Side-chain changes in a minibinder designed against plant profilin

The starting design is a 74-residue minibinder that lays a four-stranded sheet against a mostly helical face of its target, profilin from a flowering plant. All structures and binding effects described here are computed, and none has been measured.

Target sequence: MSWQTYVDEHLLCDIDGQRLTAAAILGHDGAVWAQSDAFPQVKPEEISAIMNDFSEPGSLAPTGLPRRYKIHGYPSFSFKPSPGLTHITGPGGVTIKKTNLSIIIGIYDEPMTPGQCNMVVERLGDYLVEQGF

Starting binder sequence: MGNKLRNVRTYEDNMMLFYEAQFEDGKASIVFMYKKRLKKLFIDIFTEEEEFYLSEEDIDVVIDVLKDIREKVR

In the middle of the interface, binder residues Y11, F18 and M33 gather around the target's M119, while the binder's M16 rests against target R123. At one end, binder E20 and D44 form hydrogen bonds with target T113 and N118 respectively, and binder F46 covers target P114. At the other, binder K35 and R37 meet an acidic stretch made of the target's E122, D126 and E130. Each trial mutates the running best binder, which at first is this starting design.

The first trial is R37E, which reverses the charge of a loop arginine that lies against target E130 and forms a salt bridge with it. There is reason to expect that R37E makes binding neither stronger nor weaker. The glutamate puts a negative charge near target E130 at no apparent cost, which suggests that the original salt bridge contributes little. The mutation is not kept.

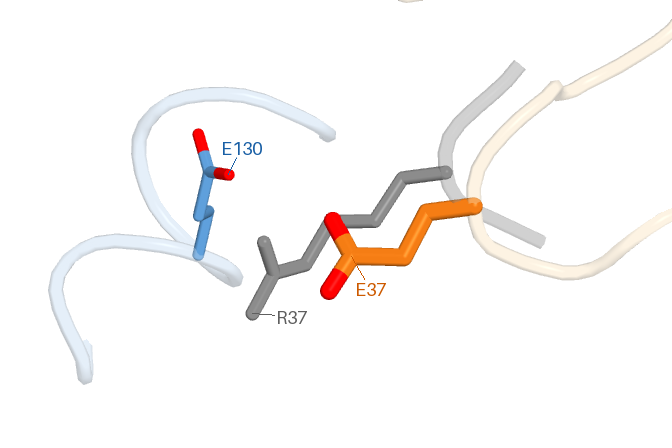
R37E is shown beside target E130, with the old side chain in gray, the new one in orange and the target residue in blue. In every panel, a dashed line is a polar contact in that particular model; the text follows the consensus of the predictions, so the two can differ.

Next, F46A removes the ring on the fourth strand that covers target P114. In silico, the variant's affinity declines relative to the running best. No reliable pose emerges, so its contacts cannot be described. Aromatic rings sit well against proline, and alanine is probably too short to supply that nonpolar contact. The binder keeps F46.

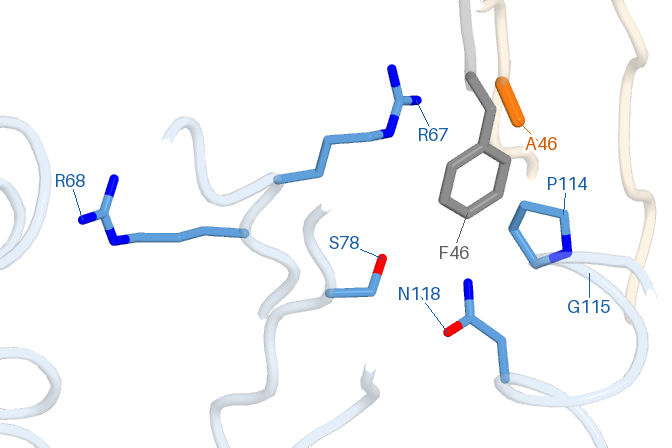
F46A is shown with target residues including P114, G115 and N118.

F42Q, on the same strand, puts a polar amide in place of a ring that leans on target I71. Following F42Q, the complex is predicted to be more stable. The glutamine still reaches I71 and adds a hydrogen bond to target E122, so it may better suit a spot that mixes nonpolar and charged surface. Elsewhere, target R123 gains a salt bridge with binder D13 and trades its packing against binder Y11 for binder M15, while binder M16 reaches target M119. These shifts may also contribute. The F42Q variant becomes the running best.

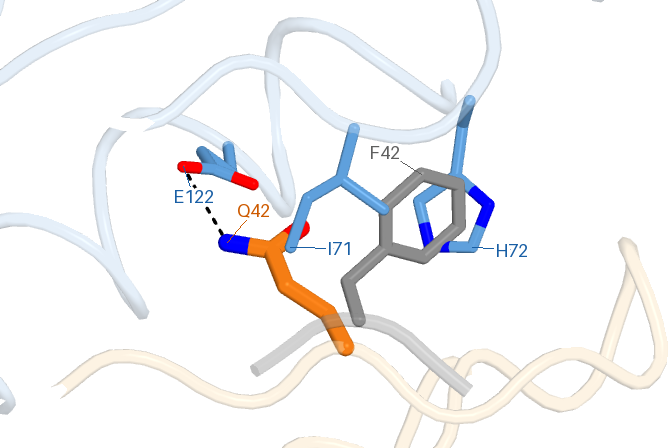
F42Q is shown with target I71, H72 and E122.

M33L changes a third-strand methionine that, in the running best, touches target N118 and M119. With M33L, the modelled complex seems more tightly bound. The leucine sits against target M119 and E122. Around it, binder D44 regains its hydrogen bond to target N118, binder V31 meets target G115, and binder M16 exchanges target M119 for E122. A plausible reading is that the shorter, less flexible side chain keeps the hydrophobic contact while letting its neighbors settle. M33L is carried forward with F42Q.

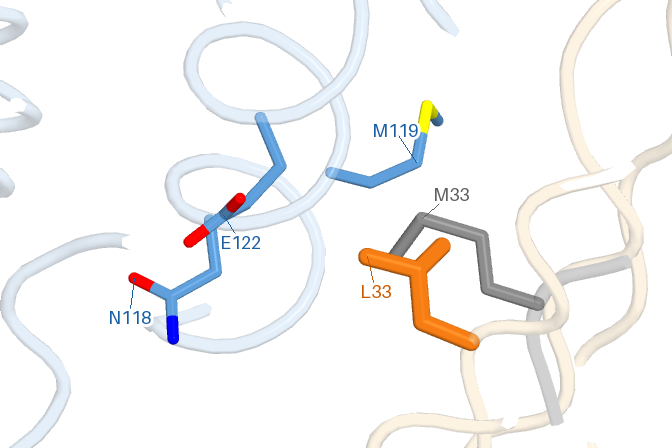
M33L is shown with target N118, M119 and E122.

R9Y places an aromatic ring on the first strand, where arginine lies against target Q116. For binding to the target, R9Y is predicted to be very harmful. The variant cannot be placed on the target with confidence, so the cause is uncertain. A broad, rigid ring may fit poorly where a flexible chain can bend aside. The binder keeps R9.

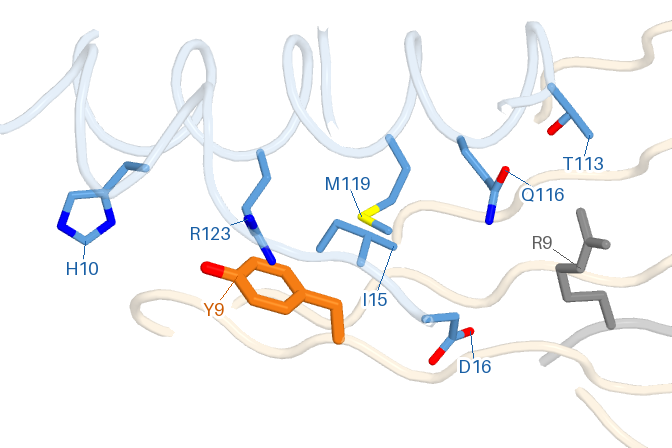
R9Y is laid onto the earlier design's pose, with target residues including I15, T113, Q116 and M119.

R37L returns to the loop arginine paired with target E130, this time removing its charge. There is reason to expect that R37L makes binding stronger. The leucine still touches E130 without the salt bridge, and neighboring binder L38 now rests on target D126. Binder M16 recovers target M119, while binder V31 leaves target G115. Since arginine and glutamate fare alike here, the gain likely comes from compact nonpolar packing rather than charge. The running best is now F42Q+M33L+R37L.

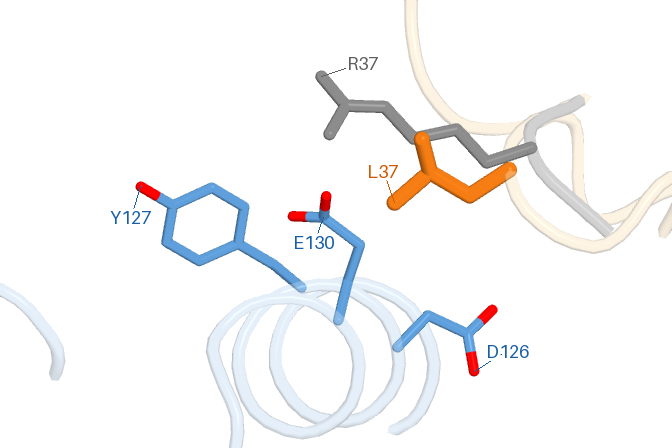
R37L is shown with target D126, Y127 and E130.

K35R alters a third-strand lysine that lies along target E122 and D126 and forms salt bridges with both, close to the like charge of target K97. In silico, the variant's affinity is on par with the running best. Arginine keeps both bridges and remains near K97, though it loses the lysine's close packing and nearby contacts shift. Either positive side chain appears to serve this acidic pair, and the lysine stays.

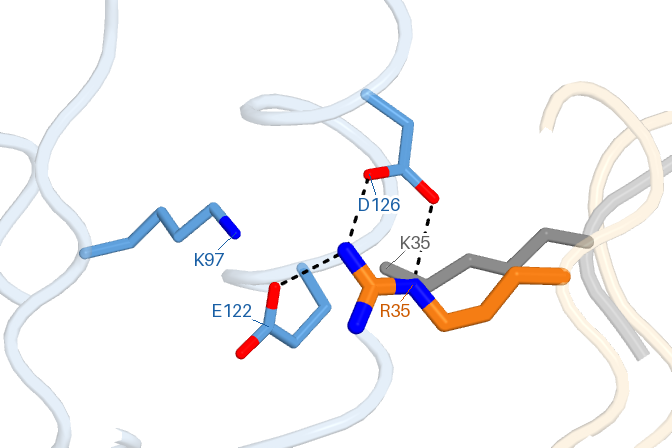
K35R is shown with target K97, E122 and D126.

E56P introduces proline into the binder's helix, replacing a glutamate with no lasting target contact. Following E56P, the complex is predicted to be about equally stable. The proline does not engage the target either, and although binder V31 touches target G115 again, no benefit is apparent. The mutation is set aside.

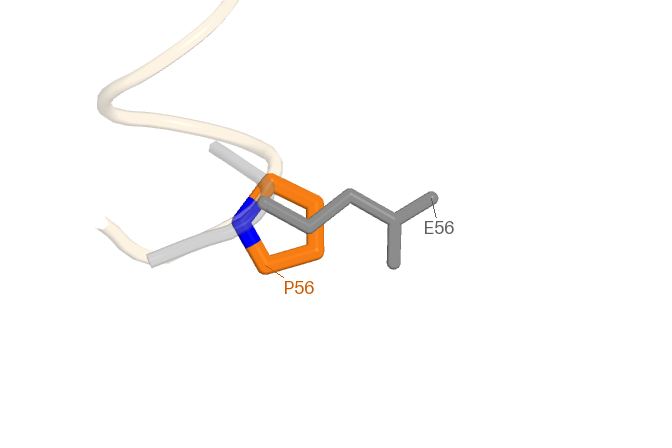
E56P is shown with no target residue near enough to draw.

F23K puts a charge in place of a second-strand phenylalanine that does not engage the target. With F23K, the modelled complex seems just as tightly bound. The lysine also stays clear of profilin, which probably explains the indifference, although this says little about the stability of the binder's own fold. The running best is unchanged.

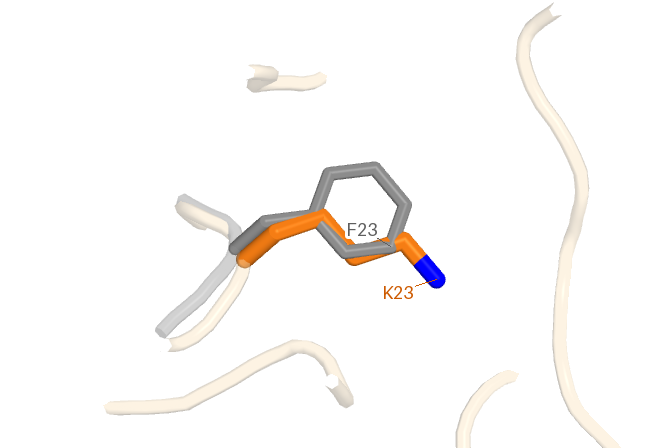
F23K is shown with no target residue in drawing range.

A28G removes a methyl group from the third strand, at a position with no regular target contact. For binding to the target, A28G is computed to be inconsequential. The glycine makes no contact of its own. Binder V31 gains target G115 and binder F46 loses target N118, changes that seem either minor or offsetting. The alanine stays.

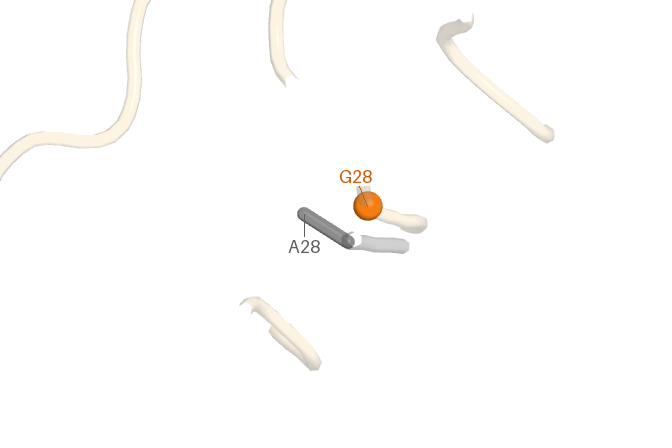
A28G is shown without target residues, as none lies close by.

Q42R lengthens the glutamine introduced earlier and gives it a positive charge. In the running best, that glutamine now only grazes target H72 and E122. There is reason to expect that Q42R makes binding much weaker. The arginine reaches target Y69 and forms a salt bridge with target E122, but across the sheet binder D13 and M15 lose their hold on target R123, and binder Y11 moves from target I15 to R123. Accommodating the long side chain may disturb more than the new charge pair repays. The binder keeps Q42.

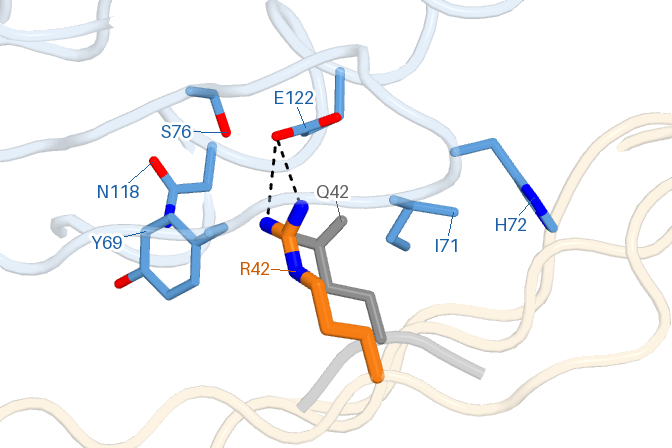
Q42R is shown with target residues including Y69, H72 and E122.

K35Y substitutes a neutral ring for the lysine that bridges target E122 and D126. In silico, the variant's affinity declines sharply relative to the running best. The tyrosine touches target I71, E122 and D126, but both salt bridges vanish and the binder shifts on the target. Despite some new contacts, binder M16 and L33 part from target E122, and binder L37 from target E130. As arginine is tolerated here, positive charge likely helps hold the sheet in position. The lysine is retained.

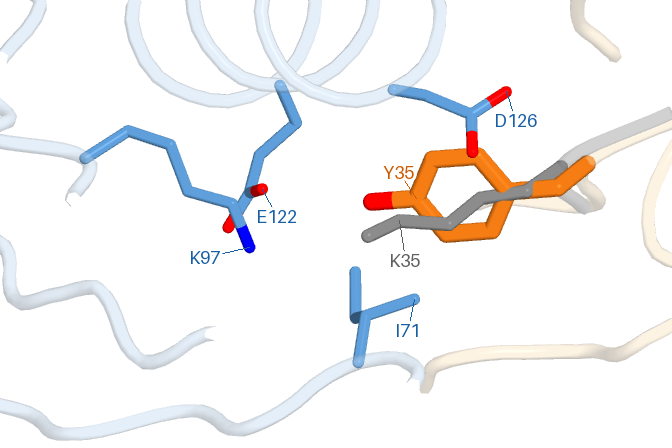
K35Y is shown with target I71, K97, E122 and D126.

N14D makes an acid of a loop asparagine that has no persistent contact with the target. Following N14D, the complex is expected to be about as stable as before. The aspartate finds no partner on profilin, so the added charge presumably faces solvent. It is not adopted.

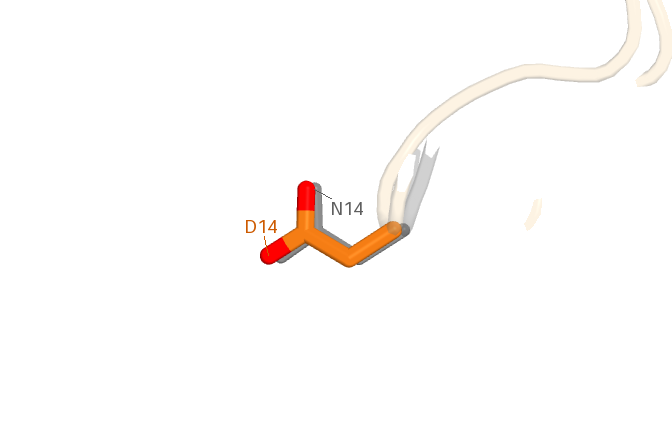
N14D is shown with no target residue close enough to include.

R9L shortens and neutralizes the first-strand arginine, which in the running best only brushes target T113 and Q116. With R9L, the modelled complex seems just as tightly bound. The leucine brushes the same pair, and binder E20 gains a hydrogen bond to the backbone of target G115. The charge thus looks dispensable, pointing to shape or bulk as the likelier trouble with tyrosine. The running best keeps its arginine.

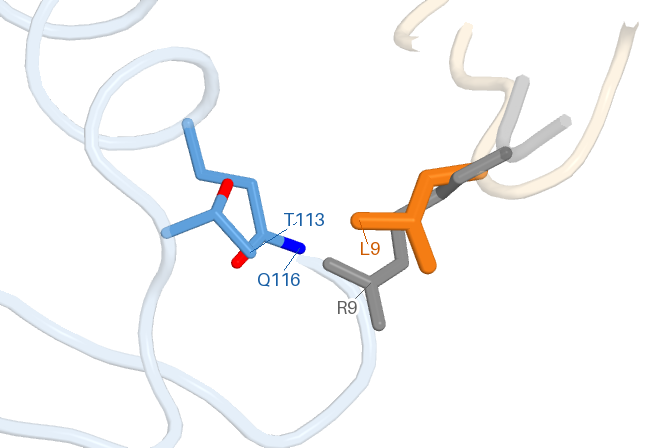
R9L is shown with target T113 and Q116.

Q22S trims a second-strand glutamine in faint contact with target T113. For binding to the target, Q22S is predicted to make little difference. The serine no longer holds that contact, which was probably too slight to matter. The glutamine remains.

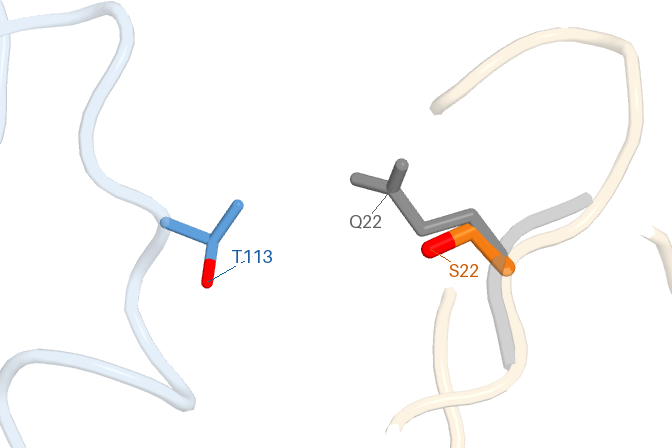
Q22S is shown with target T113.

E48D shortens a loop glutamate that has no consistent partner on the target. There is reason to expect that E48D leaves binding about where it was. The aspartate keeps the charge and likewise forms no lasting contact, so the interface seems unaffected. The mutation is not carried forward.

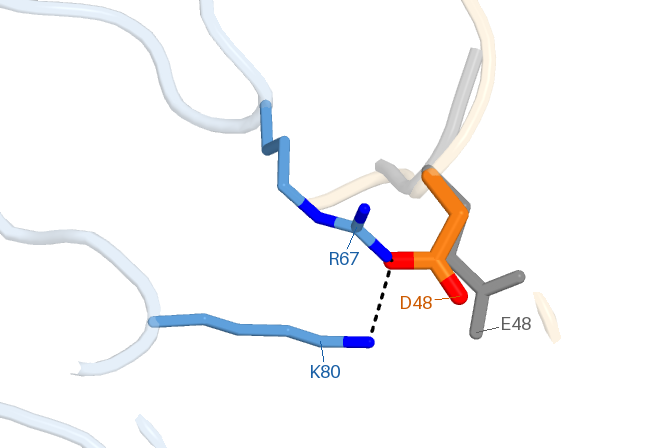
E48D is shown with target R67 and K80.

The best design overall is F42Q+M33L+R37L. It is predicted to bind far better than the starting design, and its interface is modelled with confidence.

Final binder sequence: MGNKLRNVRTYEDNMMLFYEAQFEDGKASIVFLYKKLLKKLQIDIFTEEEEFYLSEEDIDVVIDVLKDIREKVR

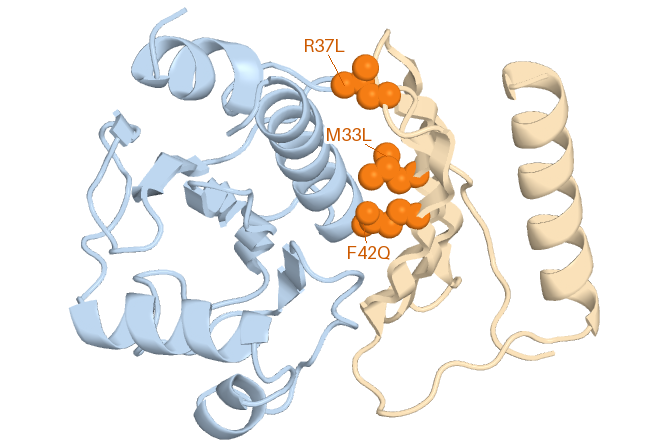
The whole final complex is shown with the target in pale blue, the binder in pale orange and the side chains of F42Q+M33L+R37L as orange spheres.

The predictions favor a binder that covers the target's P114, G115 and M119 with nonpolar side chains. Binder Y11, M16, F18, L33 and F46 do this here, though only the last two were varied: leucine is preferred to methionine at 33, and phenylalanine to alanine at 46. Polar links flank this patch, from binder D13, E20 and D44 to target R123, T113 and N118 respectively, and their individual worth is untested.

Along the target's acidic stretch, the predictions favor lysine or arginine at binder position 35, facing target E122 and D126, but neutral side chains nearby, with leucine at 37 and glutamine at 42. A possible salt bridge is therefore not enough reason to add a charge. The mutations tried away from the contact surface bring no predicted gain. The binder changes to avoid are tyrosine at 9 or 35, arginine at 42, and cutting the ring at 46 back to alanine.